# Side-chain choices in a minibinder for a bacterial SET domain methyltransferase

The target is a bacterial SET domain-containing protein-lysine N-methyltransferase.

Target sequence: MREHSTFGRGVFAAESILAGEAIAMFDGEFYEEGDPDYPWEVDDYVLQFAEDRWRDSKGIARVLNHSCQPNIGIRNAFRLIAMRDIAPDEELCYDYAMAEDGQWQLDCQCGSPNCRGRMAGFAALPESVRESYQGFISHWLVEKYQLDSTWSGGPVDI

Starting minibinder: MKLEKLILVLENGEEVPVISAIYDDGESSVVALDKNGKIVEPDAPKEYVDKIIELAKEKGLLKR

Structure prediction before any mutation:
Amino acid sequence: MREHSTFGRGVFAAESILAGEAIAMFDGEFYEEGDPDYPWEVDDYVLQFAEDRWRDSKGIARVLNHSCQPNIGIRNAFRLIAMRDIAPDEELCYDYAMAEDGQWQLDCQCGSPNCRGRMAGFAALPESVRESYQGFISHWLVEKYQLDSTWSGGPVDI
Amino acid sequence: MKLEKLILVLENGEEVPVISAIYDDGESSVVALDKNGKIVEPDAPKEYVDKIIELAKEKGLLKR
């Protein structure tokens, strides 16, 4: 809220983080399409990791915001990895399109210089942006779009 | 075990320093720190908390 909250939530680096270091894991319960226990009240925070499977992370990974110019990527399906060296006090963000797909679009206010103005799934990414994410794309998207396995940083064992 | 020190910013603007721990089996924990840099009511076994503290100091993630 505007007057009751002067800041949005987020996750920041407290100290330097080196490229390739894991900073968090998506954890929590697994859900499949049609699951009666699916947590619809927090649907916006649930991670997609297959066409018909989701994971409701309870940890800090749930709090990372989207950026069109991210410093965090996804390795395999659930590991959040620094894409480059990250300085103290930088916000940790990943591009939600690294894991999500579908026909949805949302306004994006990430503020990055290369902001695309819209948040959407992997299919909507420009080709040059997709290429810059090689090694950091969730495995299920690599399979769906028949990409080289190097796009996910290796196989996922779920 | 791999550790990173992060800052969680809440919607009310409160900043909470945390240690994110990723265990060898792929599970993870997040341990919050109070304003004095001490761990707040960890939900992990004591020996794991002691290892987190030891490694965090070794990596320079915890200060005096």

All structures and effects on binding described here come from computation, and only experiments could confirm them.

## The first strand and the neighboring sheet

The first variant carries Val9Met, Glu11Lys and Lys63Tyr. Binder Val9 pairs its backbone with target Gly10 and rests on Phe12, Glu11 lies against target Arg9, and Lys63 has no steady partner. The variant scores below the starting design, which remains the template for further substitutions. Met9 keeps valine's contacts and Tyr63 finds none, while Lys11 trades Arg9 for a backbone hydrogen bond to Gly8. A positive side chain may be unwelcome beside that arginine.

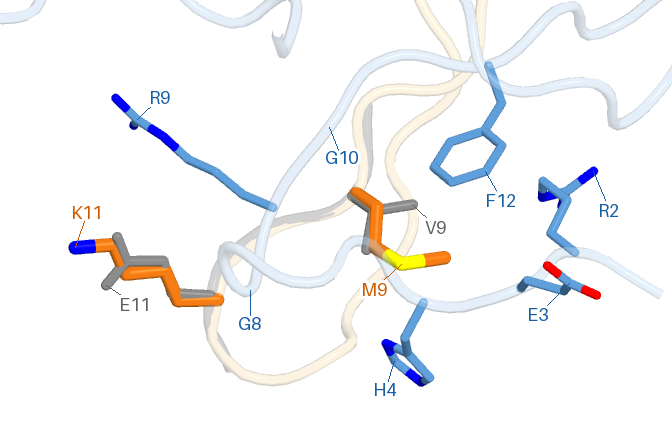
Val9Met and Glu11Lys near target Gly8, Arg9, Gly10 and Phe12, with old side chains gray, new ones orange and target residues blue. The close-ups each come from a single predicted structure, whose polar contacts are dashed; the description keeps to bonds found in a majority of the models.

Glu4Arg, Ser20Asn and Ser28Thr touch three binder strands. Glu4 lies on target Ile17 and Ile23, close to the like-charged Glu21; Ser20 hydrogen-bonds to the Ile23 backbone; Ser28 contacts Met25. The combination is predicted to boost binding and becomes the template. In a shifted pose, Arg4 forms salt bridges with target Glu15 and Glu21 and a hydrogen bond to the Ala22 backbone. Asn20 adds contact with Ile60, and Thr28 hydrogen-bonds to Asp27. Turning repulsion into attraction plausibly helps, though the three effects cannot be separated.

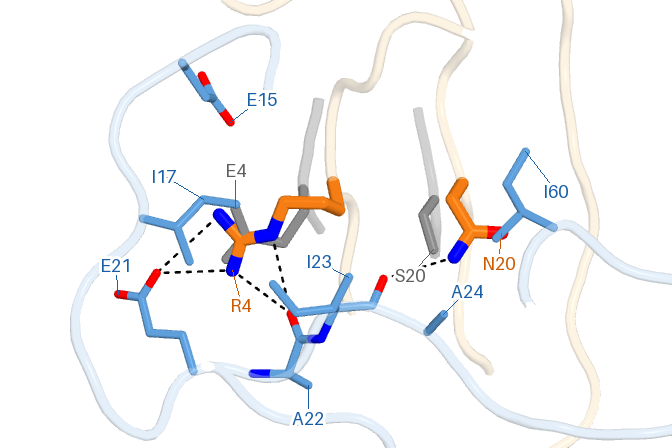
Glu4Arg and Ser20Asn with target Glu15, Glu21, Ala22, Ile23 and Ile60.

Next come Gly13Lys, Glu27Asp and Leu61Met. Binder Gly13 and Leu61 graze target His4 and Glu15, respectively, and Glu27 sits near the like-charged target Asp27. This variant scores far below the template, and no reliable binding pose emerges. Losing glycine's backbone freedom could strain the binder, but such sparse contacts do not reveal the cause.

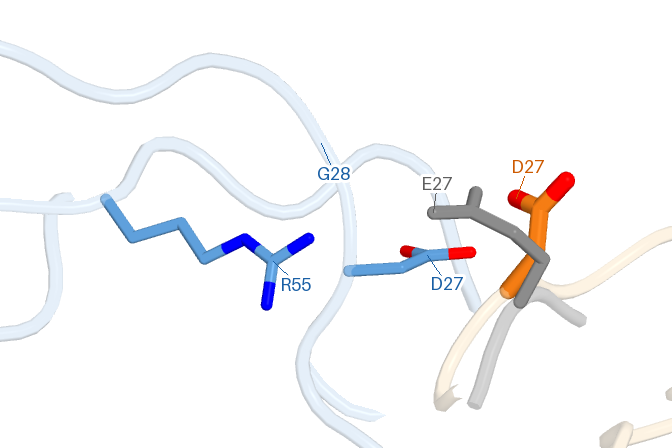
Glu27Asp, overlaid on the template's pose, near target Asp27, Gly28 and Arg55.

Ile22Phe, Val30Ile and Val31Phe enlarge three hydrophobic residues. Binder Ile22 rests on target Ala24 and Met25, Val30 just reaches Ile60, and Val31 has no lasting target contact. The variant scores above the template and replaces it. Phe22 extends to target Ala22 and Ile23, Ile30 settles against Ile60, and Phe31 stays out of contact. Fuller nonpolar packing is a reasonable explanation for the group's gain.

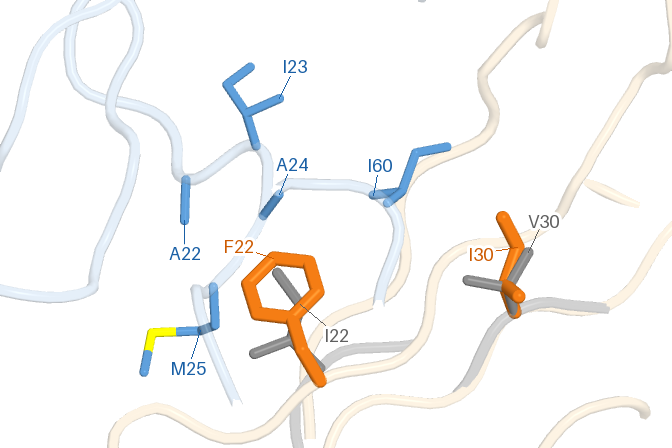
Ile22Phe and Val30Ile beside target Ala22, Ile23, Ala24, Met25 and Ile60.

Another variant combines Ile7Met, Ile30Gly and Leu61Ile. Binder Ile7 pairs its backbone with target Phe12 and touches Arg2 and Ala14, Ile30 leans on Ile60, and Leu61 brushes target Glu15. These substitutions are predicted to diminish binding. Met7 keeps the pairing but loses Ala14, and neither Gly30 nor Ile61 holds a target contact. Glycine probably leaves a gap over Ile60 and weakens its own strand.

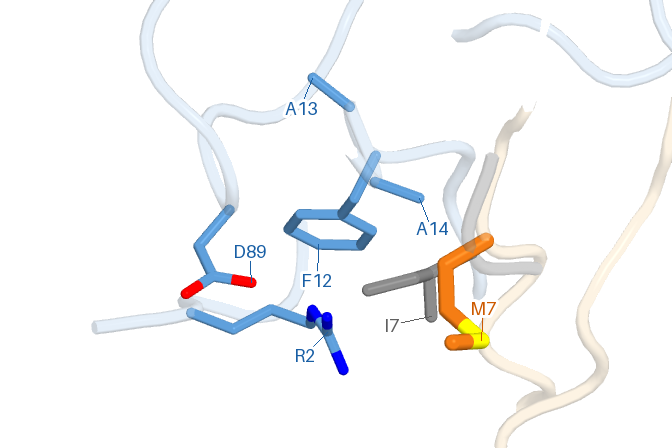
Ile7Met with target Arg2, Phe12 and Ala14.

Ile7Leu returns to the residue paired with target Phe12, alongside Thr28Leu and Leu61Arg. Binder Thr28 contacts target Met25 and hydrogen-bonds to Asp27, while Leu61 is peripheral. The result scores far below the template and lacks a dependable pose. Leucine cannot supply threonine's side-chain hydrogen bond, and both new leucines replace beta-branched residues that suit strands. Either could matter, as could the new charge at position 61.

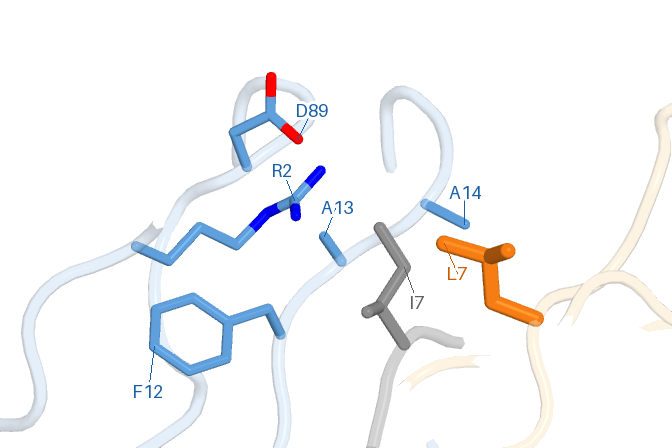
Ile7Leu, superimposed on the template's pose, near target Arg2, Phe12 and Ala14.

Glu15Ala, on its own, alters a residue of the binder's second strand that forms a salt bridge with target Arg2. It scores about level with the template, which is retained. Ala15 has no steady contact, and small gains and losses appear elsewhere. The bridge seems dispensable, perhaps because water competes well for these charges.

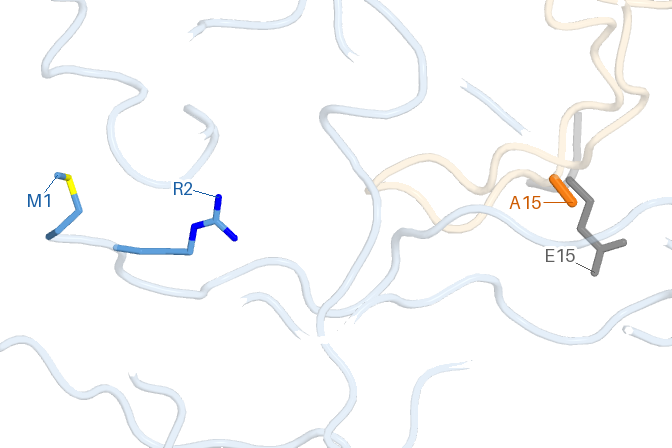
Glu15Ala near target Met1 and Arg2.

The same Glu15Ala now accompanies Leu6Val and Leu10Ser. Binder Leu6 sits against target Val11 and Ile60, whereas Leu10 only skims Gly8 and Arg9. Together they are predicted to diminish binding sharply. Val6 keeps its partners, but the pose moves and binder Asn20 loses its hydrogen bond to target Ile23. Since Glu15Ala alone is neutral, suspicion falls on the loss of hydrophobic bulk at positions 6 and 10.

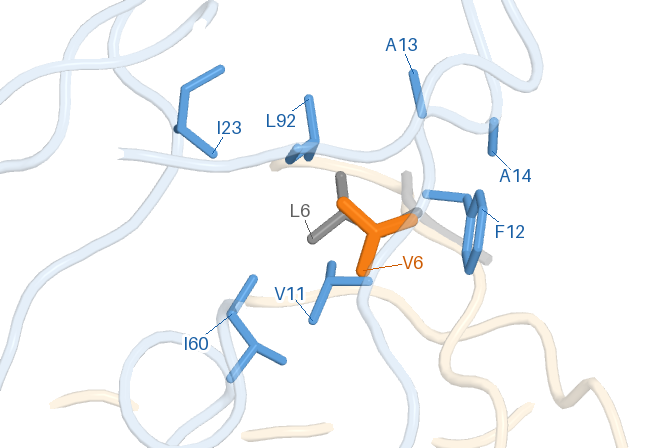
Leu6Val among target Val11, Phe12, Ile23 and Ile60.

## The acidic patch and the surface around target Ile23

Lys2Leu, Arg4Asn, Glu11Ala and Asp24Val each remove a charge. Binder Lys2 touches target Ala22, Arg4 engages Ile17, Glu21 and the Ala22 backbone, Glu11 lies along Gly8 and Arg9, and Asp24 forms a salt bridge with Arg79. The variant scores far below the template, with no trustworthy placement on the target. Losing several complementary charges at once is a likely cause.

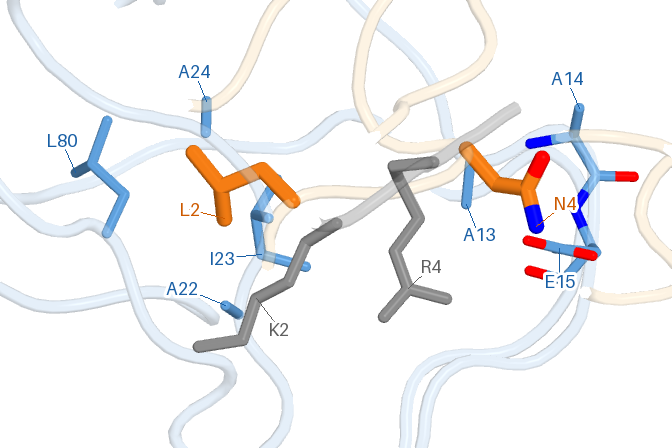
Arg4Asn and Lys2Leu, laid over the template's pose, near target Glu15, Ala22 and Ile23.

Arg4Lys, Asp24Ser and Ile30Phe alter the binder residues facing target Glu21, Arg79 and Ile60, respectively. This set is predicted to diminish binding greatly. Lys4 keeps the Glu21 salt bridge but loses Ile17 and the Ala22 hydrogen bond. Ser24 gives up the Arg79 bridge, and Phe30 still meets Ile60. Lysine may be a poor stand-in for arginine's broad hydrogen-bonding head, although the other substitutions could be responsible.

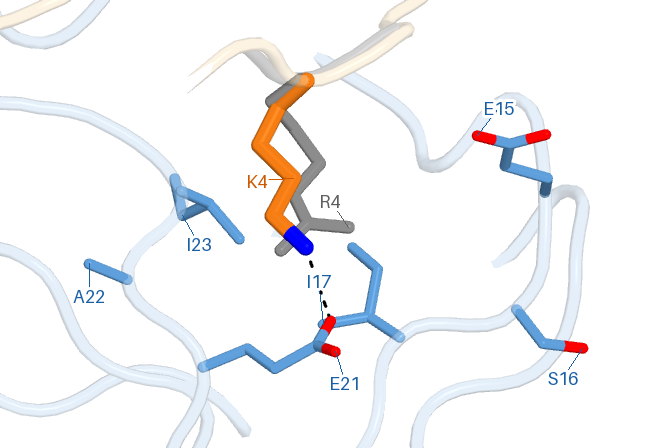
Arg4Lys with target Glu15, Ile17, Glu21 and Ala22.

Asn20Phe changes only the binder residue that hydrogen-bonds to the target Ile23 backbone and touches Ile60. It scores below the template. Phe20 contacts Ala24 and Ile60 but cannot make the hydrogen bond. Serine and asparagine both can, which suggests that satisfying this backbone group is worth more than added hydrophobic surface.

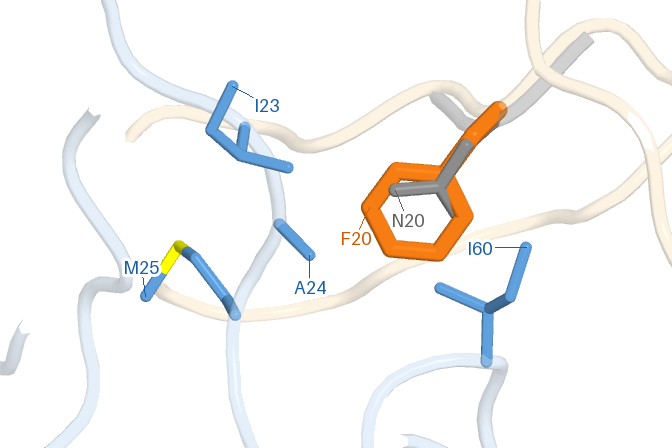
Asn20Phe beside target Ile23, Ala24 and Ile60.

## The helix and loops near target Lys58

Phe22Ile is combined with Ala32Ile, Tyr48Asp and Lys63Ile. Binder Phe22 covers target Ala22 through Met25, and the other three have no consistent target contact. Binding is predicted to get a boost, and this variant becomes the template. Ile22 touches less of the target, retaining Ala24, while Ile32 and Ile63 make no steady contact. Asp48 just reaches target Lys58, and its neighbor, binder Val49, gains a backbone hydrogen bond to that lysine. This new foothold may explain the gain; the ring at position 22 is evidently not essential.

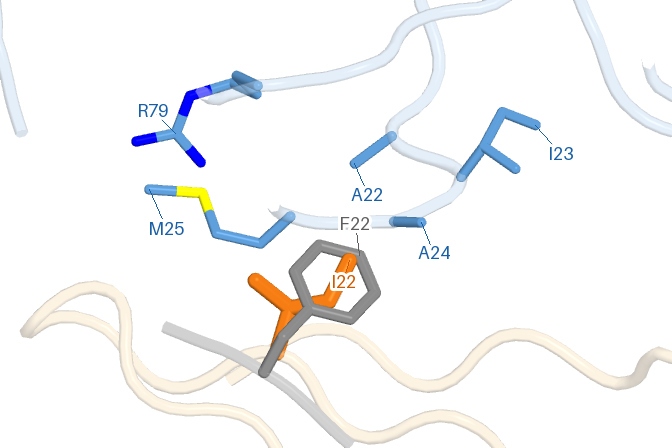
Phe22Ile with target Ala22, Ile23, Ala24 and Met25.

The following variant carries Arg4Gln, Glu15Ile, Ile22Leu and Ile30Val. Binder Arg4 bridges target Glu15 and Glu21, the binder's own Glu15 pairs with target Arg2, Ile22 rests on Ala24, and Ile30 on Gly59 and Ile60. It scores far below the template. Gln4 preserves the Ala22 hydrogen bond without the salt bridges, Ile15 loses Arg2, Leu22 moves toward Ala22 and Ile23, and Val30 keeps only Ile60. Binder Leu8 and Asn20 also leave Ile60. Lost charge pairing and thinner packing probably both contribute.

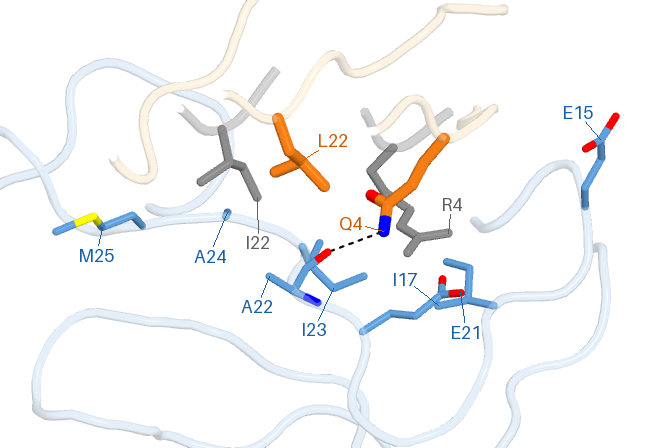
Arg4Gln and Ile22Leu near target Glu15, Glu21, Ala22, Ile23 and Ala24.

Glu41Asp shortens a binder loop residue with no steady target partner. Predicted binding is essentially unchanged, so the template stands. Asp41 also stays clear of the target, and although binder Leu8 loses contact with Ile60, keeping the same charge away from the interface seems to matter little.

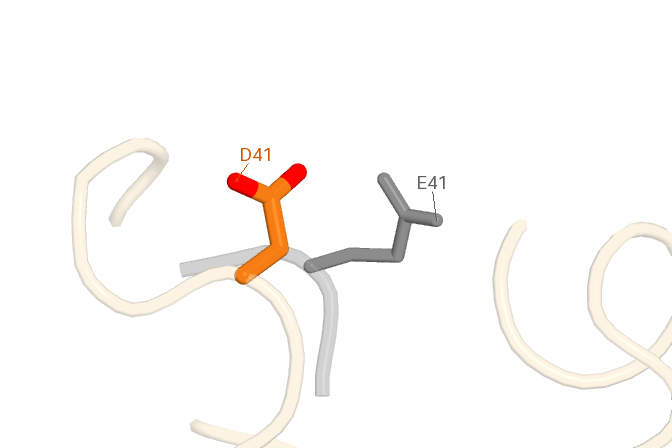
Glu41Asp, with no target residue close enough to draw.

Leu55Lys changes a residue in the binder's helix that likewise has no stable target contact. The variant scores above the template and takes its place. Lys55 itself finds no partner, but binder Glu47 gains a backbone hydrogen bond to target Gly59, and Leu8 meets Val11. The effect is presumably indirect, perhaps through how the helix and preceding loop settle.

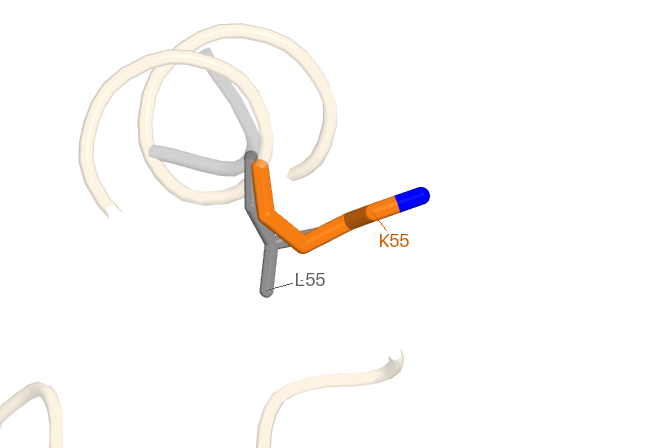
Leu55Lys, with no target residue within drawing range.

## The site between target Glu15 and Glu21

Arg4Met is a single substitution at the binder residue that bridges target Glu15 and Glu21, hydrogen-bonds to Ala22 and lies across Ile17 and Ile23. It is predicted to diminish binding by a large margin. Met4 retains both isoleucine contacts but none of the polar ones, and packing at binder positions 20 and 22 recedes. Hydrophobic length alone appears insufficient without arginine's charged head.

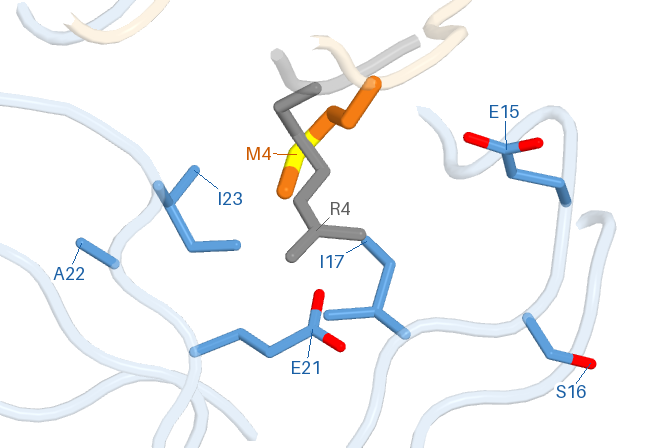
Arg4Met among target Glu15, Ile17, Glu21, Ala22 and Ile23.

## What this target wants

The best design is the Leu55Lys template, which also carries Glu4Arg, Ser20Asn, Ser28Thr, Val30Ile, Val31Phe, Ala32Ile, Tyr48Asp and Lys63Ile. It scores far above the start, and its interface is modelled with confidence.

Final sequence: MKLRKLILVLENGEEVPVINAIYDDGETSIFILDKNGKIVEPDAPKEDVDKIIEKAKEKGLLIR

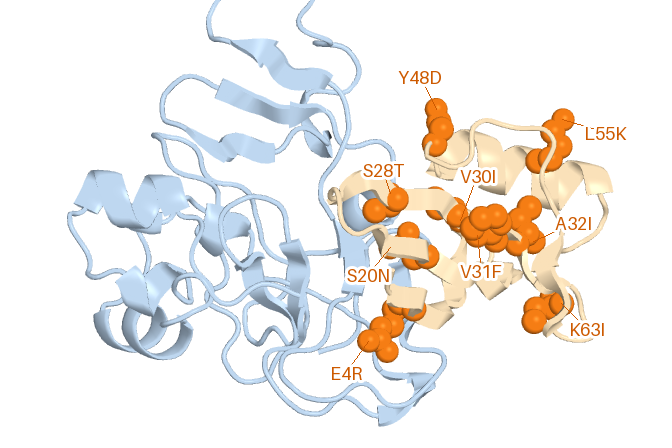
The final complex, with the target pale blue, the binder pale orange and side chains that differ from the start as orange spheres.

The predictions favor a binder strand whose positions 5, 7 and 9 pair with the backbone of target Ala14, Phe12 and Gly10. Nonpolar side chains cover the adjoining surface: binder Leu6 and Leu8 on target Val11 and Ile60, Ile30 on Ile60, and Ile22 on Ala22, Ala24 and Met25. A further anchor joins binder Glu47 and Val49 to the backbone of target Gly59 and Lys58, with Asp50 forming salt bridges to target Arg9 and Arg62.

Single substitutions give the clearest support for arginine at binder position 4, facing the target's glutamates, and a hydrogen-bonding side chain at 20. They also favor lysine over leucine at 55 and show the salt bridge from binder position 15 to be optional. Threonine at 28 and acidic residues at 11 and 24 have support only from combined changes. The predictions argue against nonpolar replacements at 4 or 20 and, more tentatively, against shrinking the hydrophobic side chains at 6, 10 and 30.